# Editing a minibinder against a Rieske domain-containing protein

The target was a Rieske domain-containing protein from Bacteroidota.

Target sequence: MDDHNNSGHSRRDFIRRLATWAAASAGLLAGISLLRQFVPRLTQYQKRFKIGRNNNYPFNTFTYLADRQLFVYRDHEGIRAVSAVCTHLGCIIEKSEDGFQCPCHGSCYNKNGEVLSGAATKDLPWYSLHKDPDGQIVVDQGRLVDSSQKLYL

Starting binder: GEEDEELEEERRRLEEEAFAHLDKNAGIFLEASILIIIALGEEYGVSEEDVEEALAELRRKVAEIVEIEKEIVRKLLQ

Co-folded model of the target and the binder:
């Protein structure tokens, strides 16, 4: 009785532990397979986002969007968006009278985001914009454009 | 453009494809695990009742893990 019960309990514990281990393995393998197939598509999707309507942006000035670290510029020819991230080491640049200035290491950029001086050696990237049917502006940080390319409004 | 429909449609399509991928692959690994548990249960003399309980637990735990993975996908797409 006691030997029979003890052997049955030990075998029950074995098969239950095996089931737990097998479940973890199956879940992990399915998750790894998902990561390998979908991470690039997920990251490209996450680079696209709405920034509101054109009338949210005053004319002839750069508007800083802190949650996305970019500046939006609107004029009568259209709207464009530029990274607010310094191309040297990633500090947030600030508007200046003649363009942008990085407070960390003194990099300066003109209003077209072209590097003028300081530690940075690369121009600020400009992002592709398009308008959705609701009139919302969508930024695609995965697609860079020339500083002269504006979304016509 | 008409890209608002594109962005929302892409979100739904990515979600649907990710969930289908998870369900398919978890199902494949679950089927393999079922066969292994049955074979080892027979080899080591595990009672049929205990094997059935282990298989039920296996199915439940795989489903729980897949649901967690689906919830992560939902959050990444928001």
């Amino acid at each position: 009785m006691d030997d029979h019960n003890n052997s049955g309990h030990s075998r029950r514990d074995f098969i239950r532990r095996l089931a737990t281990w097998a479940a973890a393995s199956a879940g992990l393998l399915a998750g790894i397979s998902l990561l390998r197939q979908f991470v690039p598509r997920l990251t490209q999707y996450q680079k696209r986002f709405k920034i509101g309507r054109n009338n949210n942006y005053p004319f002839n000035t750069f508007t800083y969007l802190a949650d996305r670290q970019l500046f939006v510029y609107r004029d009568h020819e259209g709207i464009r968006a530029v990274s607010a991230v310094c191309t040297h080491l990633g500090c947030i640049i600030e508007k200046s009278e003649d363009g942008f200035q990085c407070p960390c290491h003194g990099s300066c950029y003109n209003k077209n985001g072209e590097v003028l001086s300081g530690a940075a050696t690369k121009d600020l990237p400009w992002y592709s914009l398009h308008k959705d049917p609701d009139g919302q502006i969508v930024v695609d940080q995965g697609r860079l454009v020339d500083s002269s390319q504006k979304l016509y409004l | 453009g008409e890209e608002d429909e594109e962005l929302e449609e892409e979100r739904r399509r990515l979600e649907e494809e990710a969930f289908a991928h998870l369900d398919k692959n978890a199902g494949i690994f679950l089927e393999a695990s079922i066969l292994i548990i049955i074979a080892l249960g027979e080899e080591y003399g595990v009672s049929e009742e205990d094997v059935e309980e282990a298989l039920a637990e296996l199915r439940r735990k795989v489903a729980e893990i897949v649901e967690i993975e689906k919830e992560i996908v939902r959050k990444l797409l928001q």

Every structure and every verdict on binding below came from computation, and none from experiment.

Variant 1. The edit L to P at position 30, in the binder's first helix, was predicted to be neutral. L30 had only grazed the target's A26, while proline packed against it. Hydrogen bonds and a salt bridge appeared elsewhere, but the binder's D50 and E53 lost their salt bridges to the target's R12. Proline usually strains a helix, and these gains and losses may have cancelled. The starting design remained the incumbent.

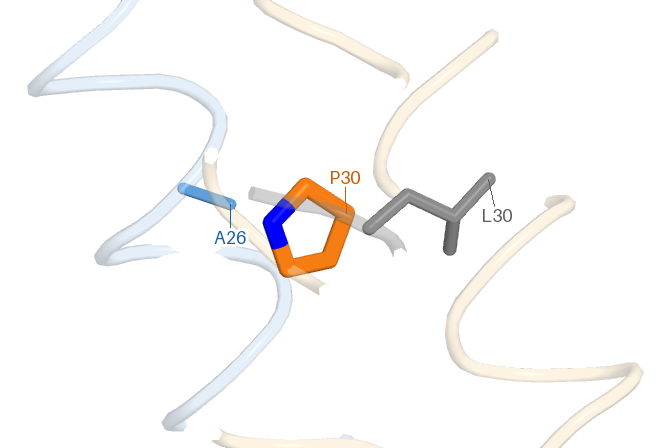
L to P at position 30 beside the target's A26, with the old side chain in gray, the new one in orange and the target in blue. Here and below, any dashes link polar atoms that lie close in one sampled model; the text follows the consensus of the predictions, so the two can differ.

Variant 2. With E to L at position 17, in the first helix, predicted binding was greatly reduced. E17 had packed on the target's F38 and formed a salt bridge with its R41. Leucine offers a greasy surface but cannot pair with arginine, so the missing charge is a plausible cause. The variant could not be placed on the target with confidence, and it was discarded.

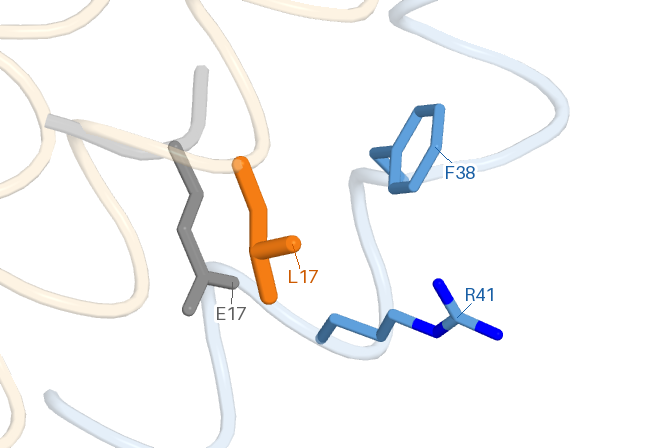
E to L at position 17, with the target's F38 and R41.

Variant 3. Changing A to L at position 26, also in the first helix, left predicted binding unchanged. The alanine had just reached the target's A30, whereas leucine packed on the target's A26 and A30. There was evidently room for a larger hydrophobic side chain, but filling it earned nothing, and the incumbent stayed.

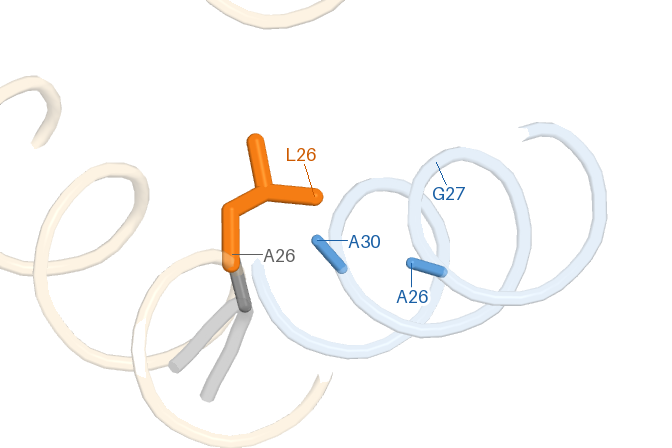
A to L at position 26, with the target's A26, G27 and A30.

Variant 4. The edit I to A at position 65, in the second helix, scored level with the incumbent. I65 had rested on the target's G27, which alanine hardly reached. Meanwhile the binder's L40 picked up the target's F14, and its L76 picked up the target's L42. Either the isoleucine contributed little or these contacts made up for it. The edit was not kept.

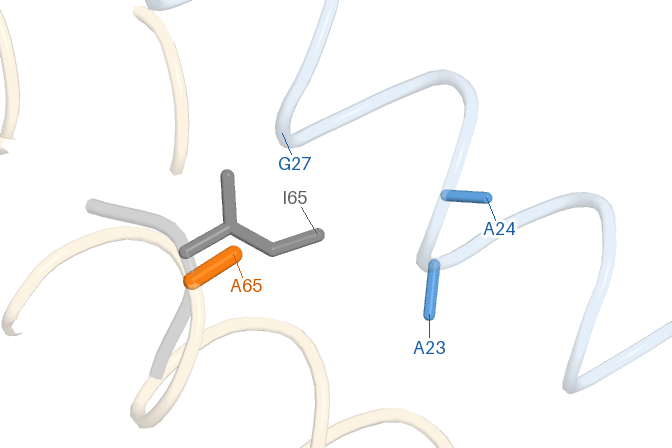
I to A at position 65, with the target's A23, A24 and G27.

Variant 5. Together, E to I at position 6 and L to I at position 7 were predicted to be neutral. Both lay at the start of the first helix, near the target's R48. The glancing contact of E6 disappeared, and I7 only brushed the arginine on which L7 had packed. This end of the binder seemed to contribute little in that pose, and neither edit was retained.

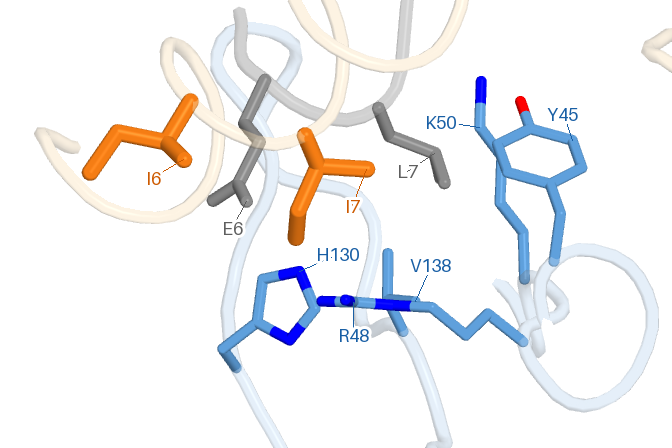
E to I at position 6 and L to I at position 7, with the target's Y45, R48, K50, H130 and V138.

Variant 6. Pairing Y to K at position 44 with L to D at position 77 was expected to hurt badly. Y44, late in the first helix, had packed on the target's F14, and L77, late in the second, on its L42 and Y45. Both edits put a charge where hydrophobic surfaces had met, which probably explains why no reliable complex emerged. The blame could not be divided between them, and both were dropped.

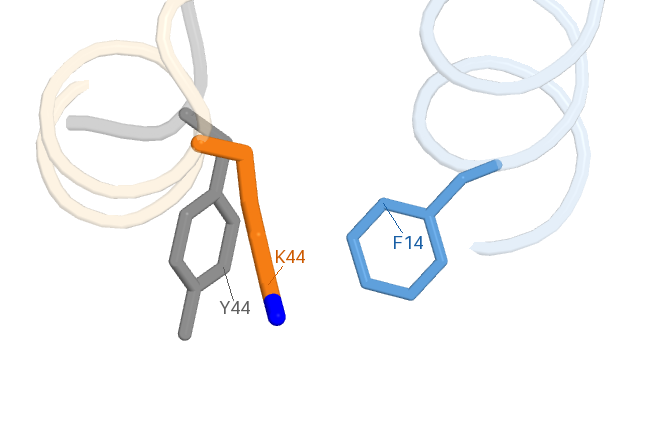
Y to K at position 44, with the target's F14.

Variant 7. The combination of S to W at position 33 and E to L at position 69 was neither superior nor inferior by the score. In the first helix, the serine had scarcely met the target's A22, while tryptophan packed on its L18 and A22 and hydrogen-bonded to its S25. In the second helix, L69 stayed as marginal as the glutamate, skimming the target's G27 and G31. The binder's N25 lost its packing on the target's A30, perhaps offsetting the gains. The incumbent stood.

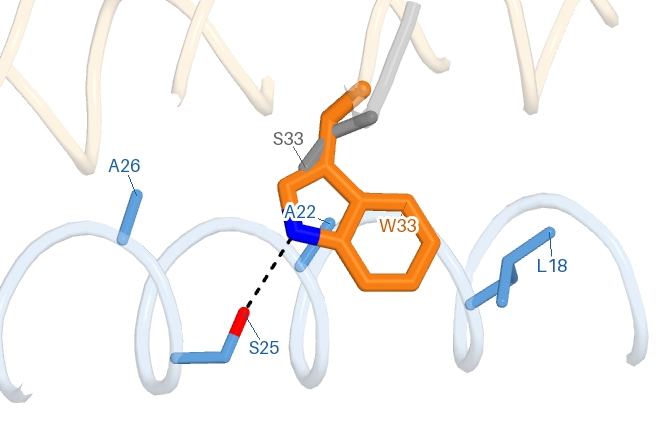
S to W at position 33, with the target's L18, A22, S25 and A26.

Variant 8. Predicted binding held steady with L to F at position 40, in the first helix. The ring kept the leucine's contact with the target's L18 and extended to its F14, although the binder's L22 came away from the target's L34. Either hydrophobic side chain appeared to suit this patch, and leucine stayed.

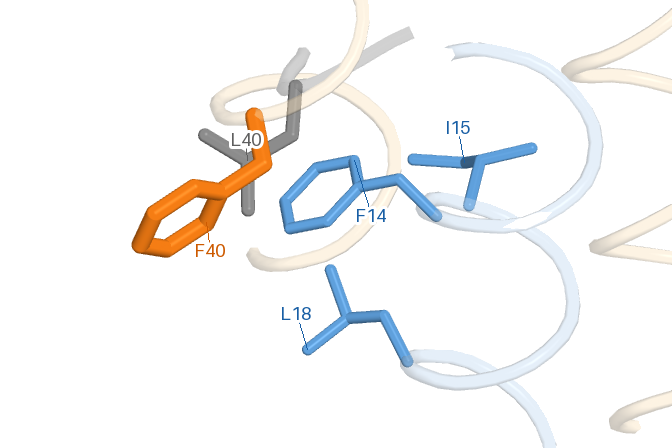
L to F at position 40, with the target's F14, I15 and L18.

Variant 9. A variant with A to R at position 26 and F to M at position 29 scored below the incumbent. In the middle of the first helix, F29 had covered the target's A26, L29 and A30, but methionine held only A26. The arginine found no lasting partner. Thinner packing, a charge beside a nonpolar surface, or both could have been responsible, and the pair was set aside.

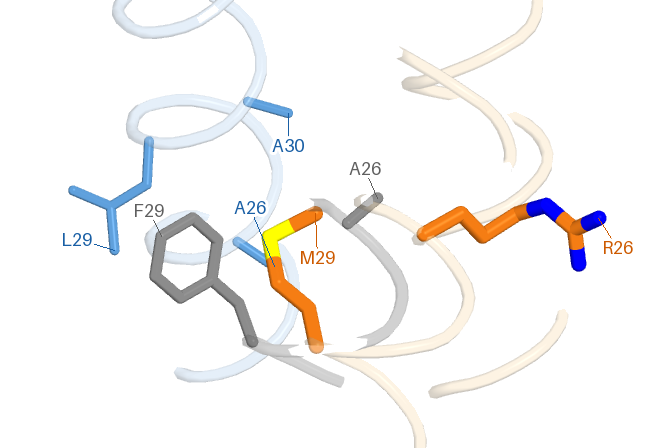
A to R at position 26 and F to M at position 29, with the target's A26, L29 and A30.

Variant 10. On its own, F to L at position 29 was predicted to be neutral. Leucine packed on the target's A26, L29 and A30, just as phenylalanine had. Alongside the previous variant, this suggested that covering the patch mattered more than having an aromatic ring. The incumbent kept F29.

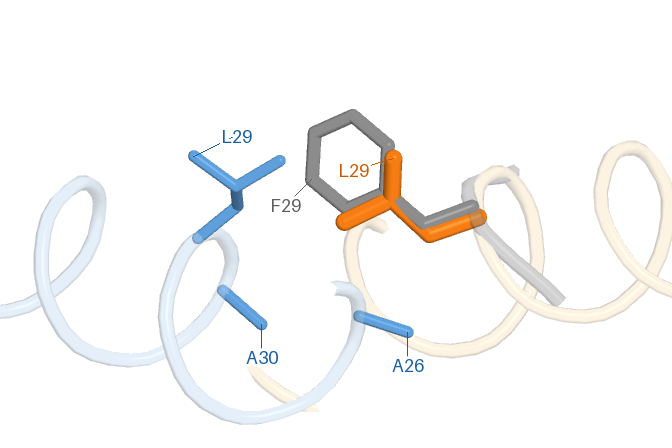
F to L at position 29, with the target's A26, L29 and A30.

Variant 11. The edits D to F at position 4 and A to M at position 18 were together predicted to be beneficial. In the N-terminal loop, D4 had formed a salt bridge with the target's K50 but sat close to its acidic D132 and D134. Phenylalanine removed that like-charge pairing and packed on the target's H130. In the first helix, A18 had fallen almost short of the target's L34 and F38, whereas methionine packed on both and on L42. Relieved repulsion and fuller hydrophobic packing were both plausible causes, and neither was tested alone. This variant became the incumbent.

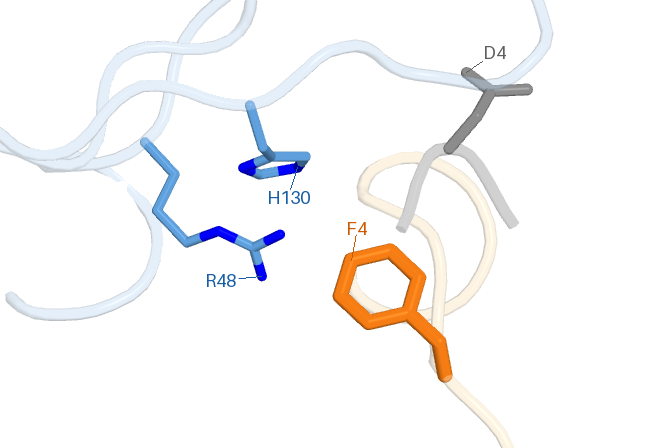
D to F at position 4, with the target's R48 and H130 and the old binder laid onto the new pose.

Variant 12. Combining H to Y at position 21 with K to T at position 61 was inferior by the score. H21, in the first helix, had hydrogen-bonded to the side chain and backbone of the target's S33 and packed on its L34, Q37 and F38. Tyrosine kept much of the packing but lost the hydrogen bonds. In the second helix, K61 had hydrogen-bonded to the target's T20, while the shorter threonine only packed on its A23. Lost polar contacts at either site may have caused the drop, and neither edit was kept.

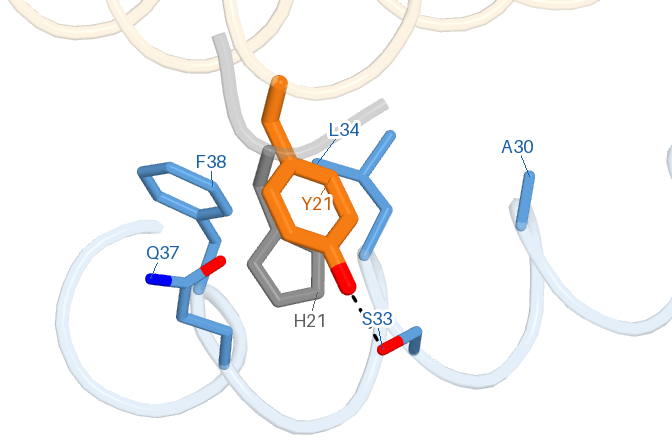
H to Y at position 21, with the target's A30, S33, L34, Q37 and F38.

Variant 13. The edit R to L at position 11, in the first helix, was predicted to be deleterious. Both side chains packed on the target's Y45, so the local contacts did not explain the result. Nearby, the binder's E6 lost the target's P133 and its L7 lost the target's R48 and K50, hinting that arginine helped position this end of the helix. R11 stayed.

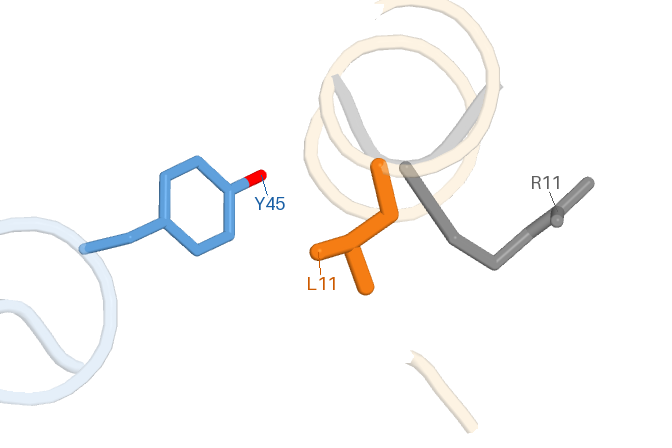
R to L at position 11, with the target's Y45 and the old binder laid onto the new pose.

Variant 14. Predicted binding was improved by E to S at position 5, in the N-terminal loop. The glutamate had made only slight contact with the target's R48. Serine hydrogen-bonded to the target's K50 and D132 and packed on its D134. Backbone hydrogen bonds also formed from the binder's F4 to D134, and from its E6 and L7 to D132. A small, uncharged hydroxyl probably let the chain settle against an acidic patch that would repel glutamate. This variant took over as the incumbent, retaining F4 and M18.

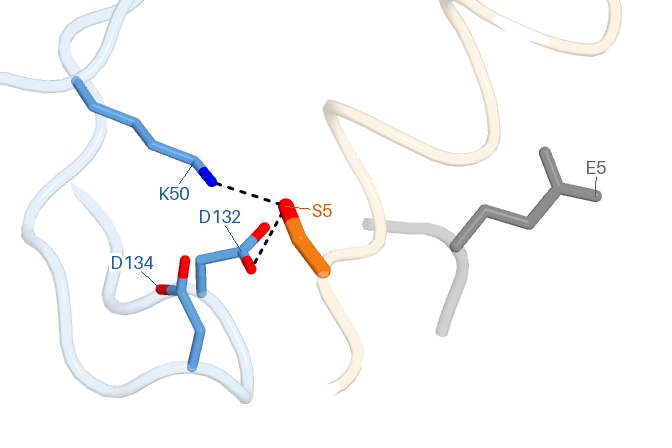
E to S at position 5, with the target's K50, D132 and D134 and the old binder laid onto the new pose.

Variant 15. Swapping E to Q at position 69, in the second helix, made no real difference to the score. The glutamate had sat at the fringe of the target's G27 and G31, and glutamine hydrogen-bonded to the backbone of G27. With leucine also tolerated in variant 7, this position seemed to matter little. The edit was not carried forward.

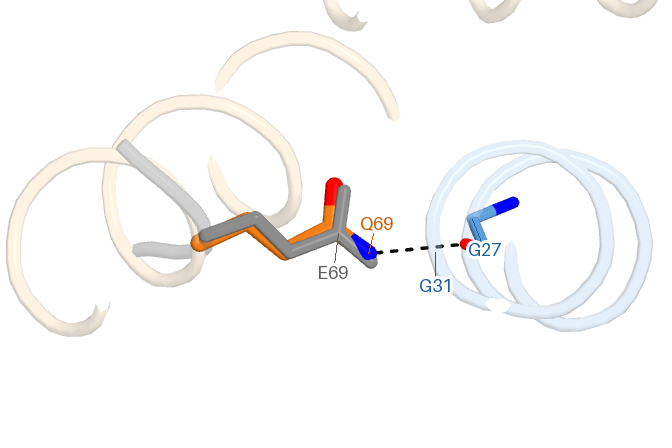
E to Q at position 69, with the target's G27 and G31.

Variant 16. With L to K at position 7, the design scored far below the incumbent. At the start of the first helix, L7 by now nestled among the target's Y45, R48, F49, K50 and V138, and its backbone hydrogen-bonded to D132. Lysine packed only on Y45 and R48 and hydrogen-bonded to their backbones, while the binder's F4 and S5 lost contacts with the target's P133 and D134. Isoleucine had been tolerated in the earlier, looser pose, but it was still hydrophobic. A positive charge probably fitted poorly in a greasy pocket edged by basic residues, and the edit was dropped.

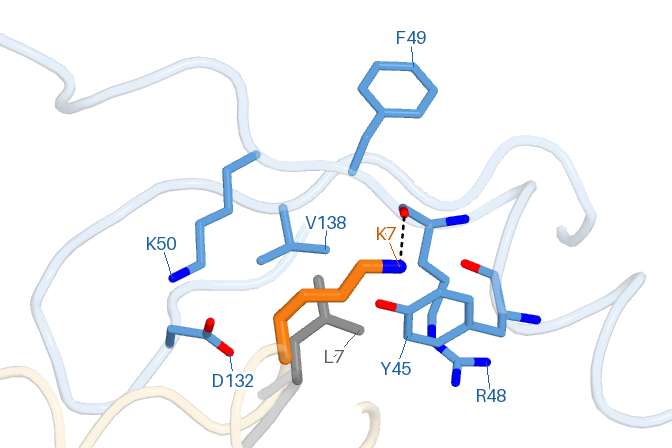
L to K at position 7, with the target's Y45, R48, F49, K50, D132 and V138.

The best design overall was variant 14, carrying D to F at position 4, E to S at position 5 and A to M at position 18. It scored far above the starting design, and its interface was predicted with confidence.

Final binder: GEEFSELEEERRRLEEEMFAHLDKNAGIFLEASILIIIALGEEYGVSEEDVEEALAELRRKVAEIVEIEKEIVRKLLQ

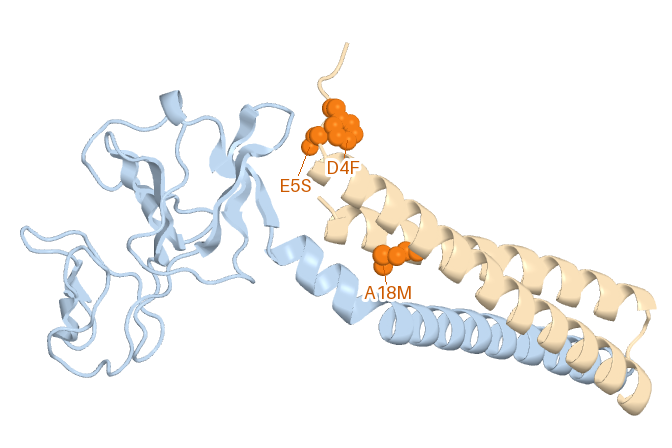
The whole final complex, with the target in pale blue, the binder in pale orange and the side chains that differ from the start as orange spheres.

Along the target's helical stretch, the predictions favored hydrophobic cover with well-placed polar partners. Binder position 17 did best with glutamate beside the target's R41, and position 11 with arginine over its Y45. Phenylalanine or leucine served at positions 29 and 40. Evidence from paired edits supported methionine at 18 against the target's L34 and F38, hydrogen-bonding H21 and K61 against its S33 and T20, and uncharged packing residues at 44 and 77.

At the target's strands and the loop around D132 to D134, the predictions favored a closely docked binder N-terminus. That meant a small hydrogen-bonding serine at position 5, leucine in the pocket at 7 and, possibly, phenylalanine in place of aspartate at 4.

The predictions argued against putting charges on hydrophobic contacts, placing glutamate at position 5 near the target's aspartates, and giving up the salt bridge to its R41. Extra bulk at binder positions 26, 33 and 40, or changes at 65 and 69, brought no predicted gain.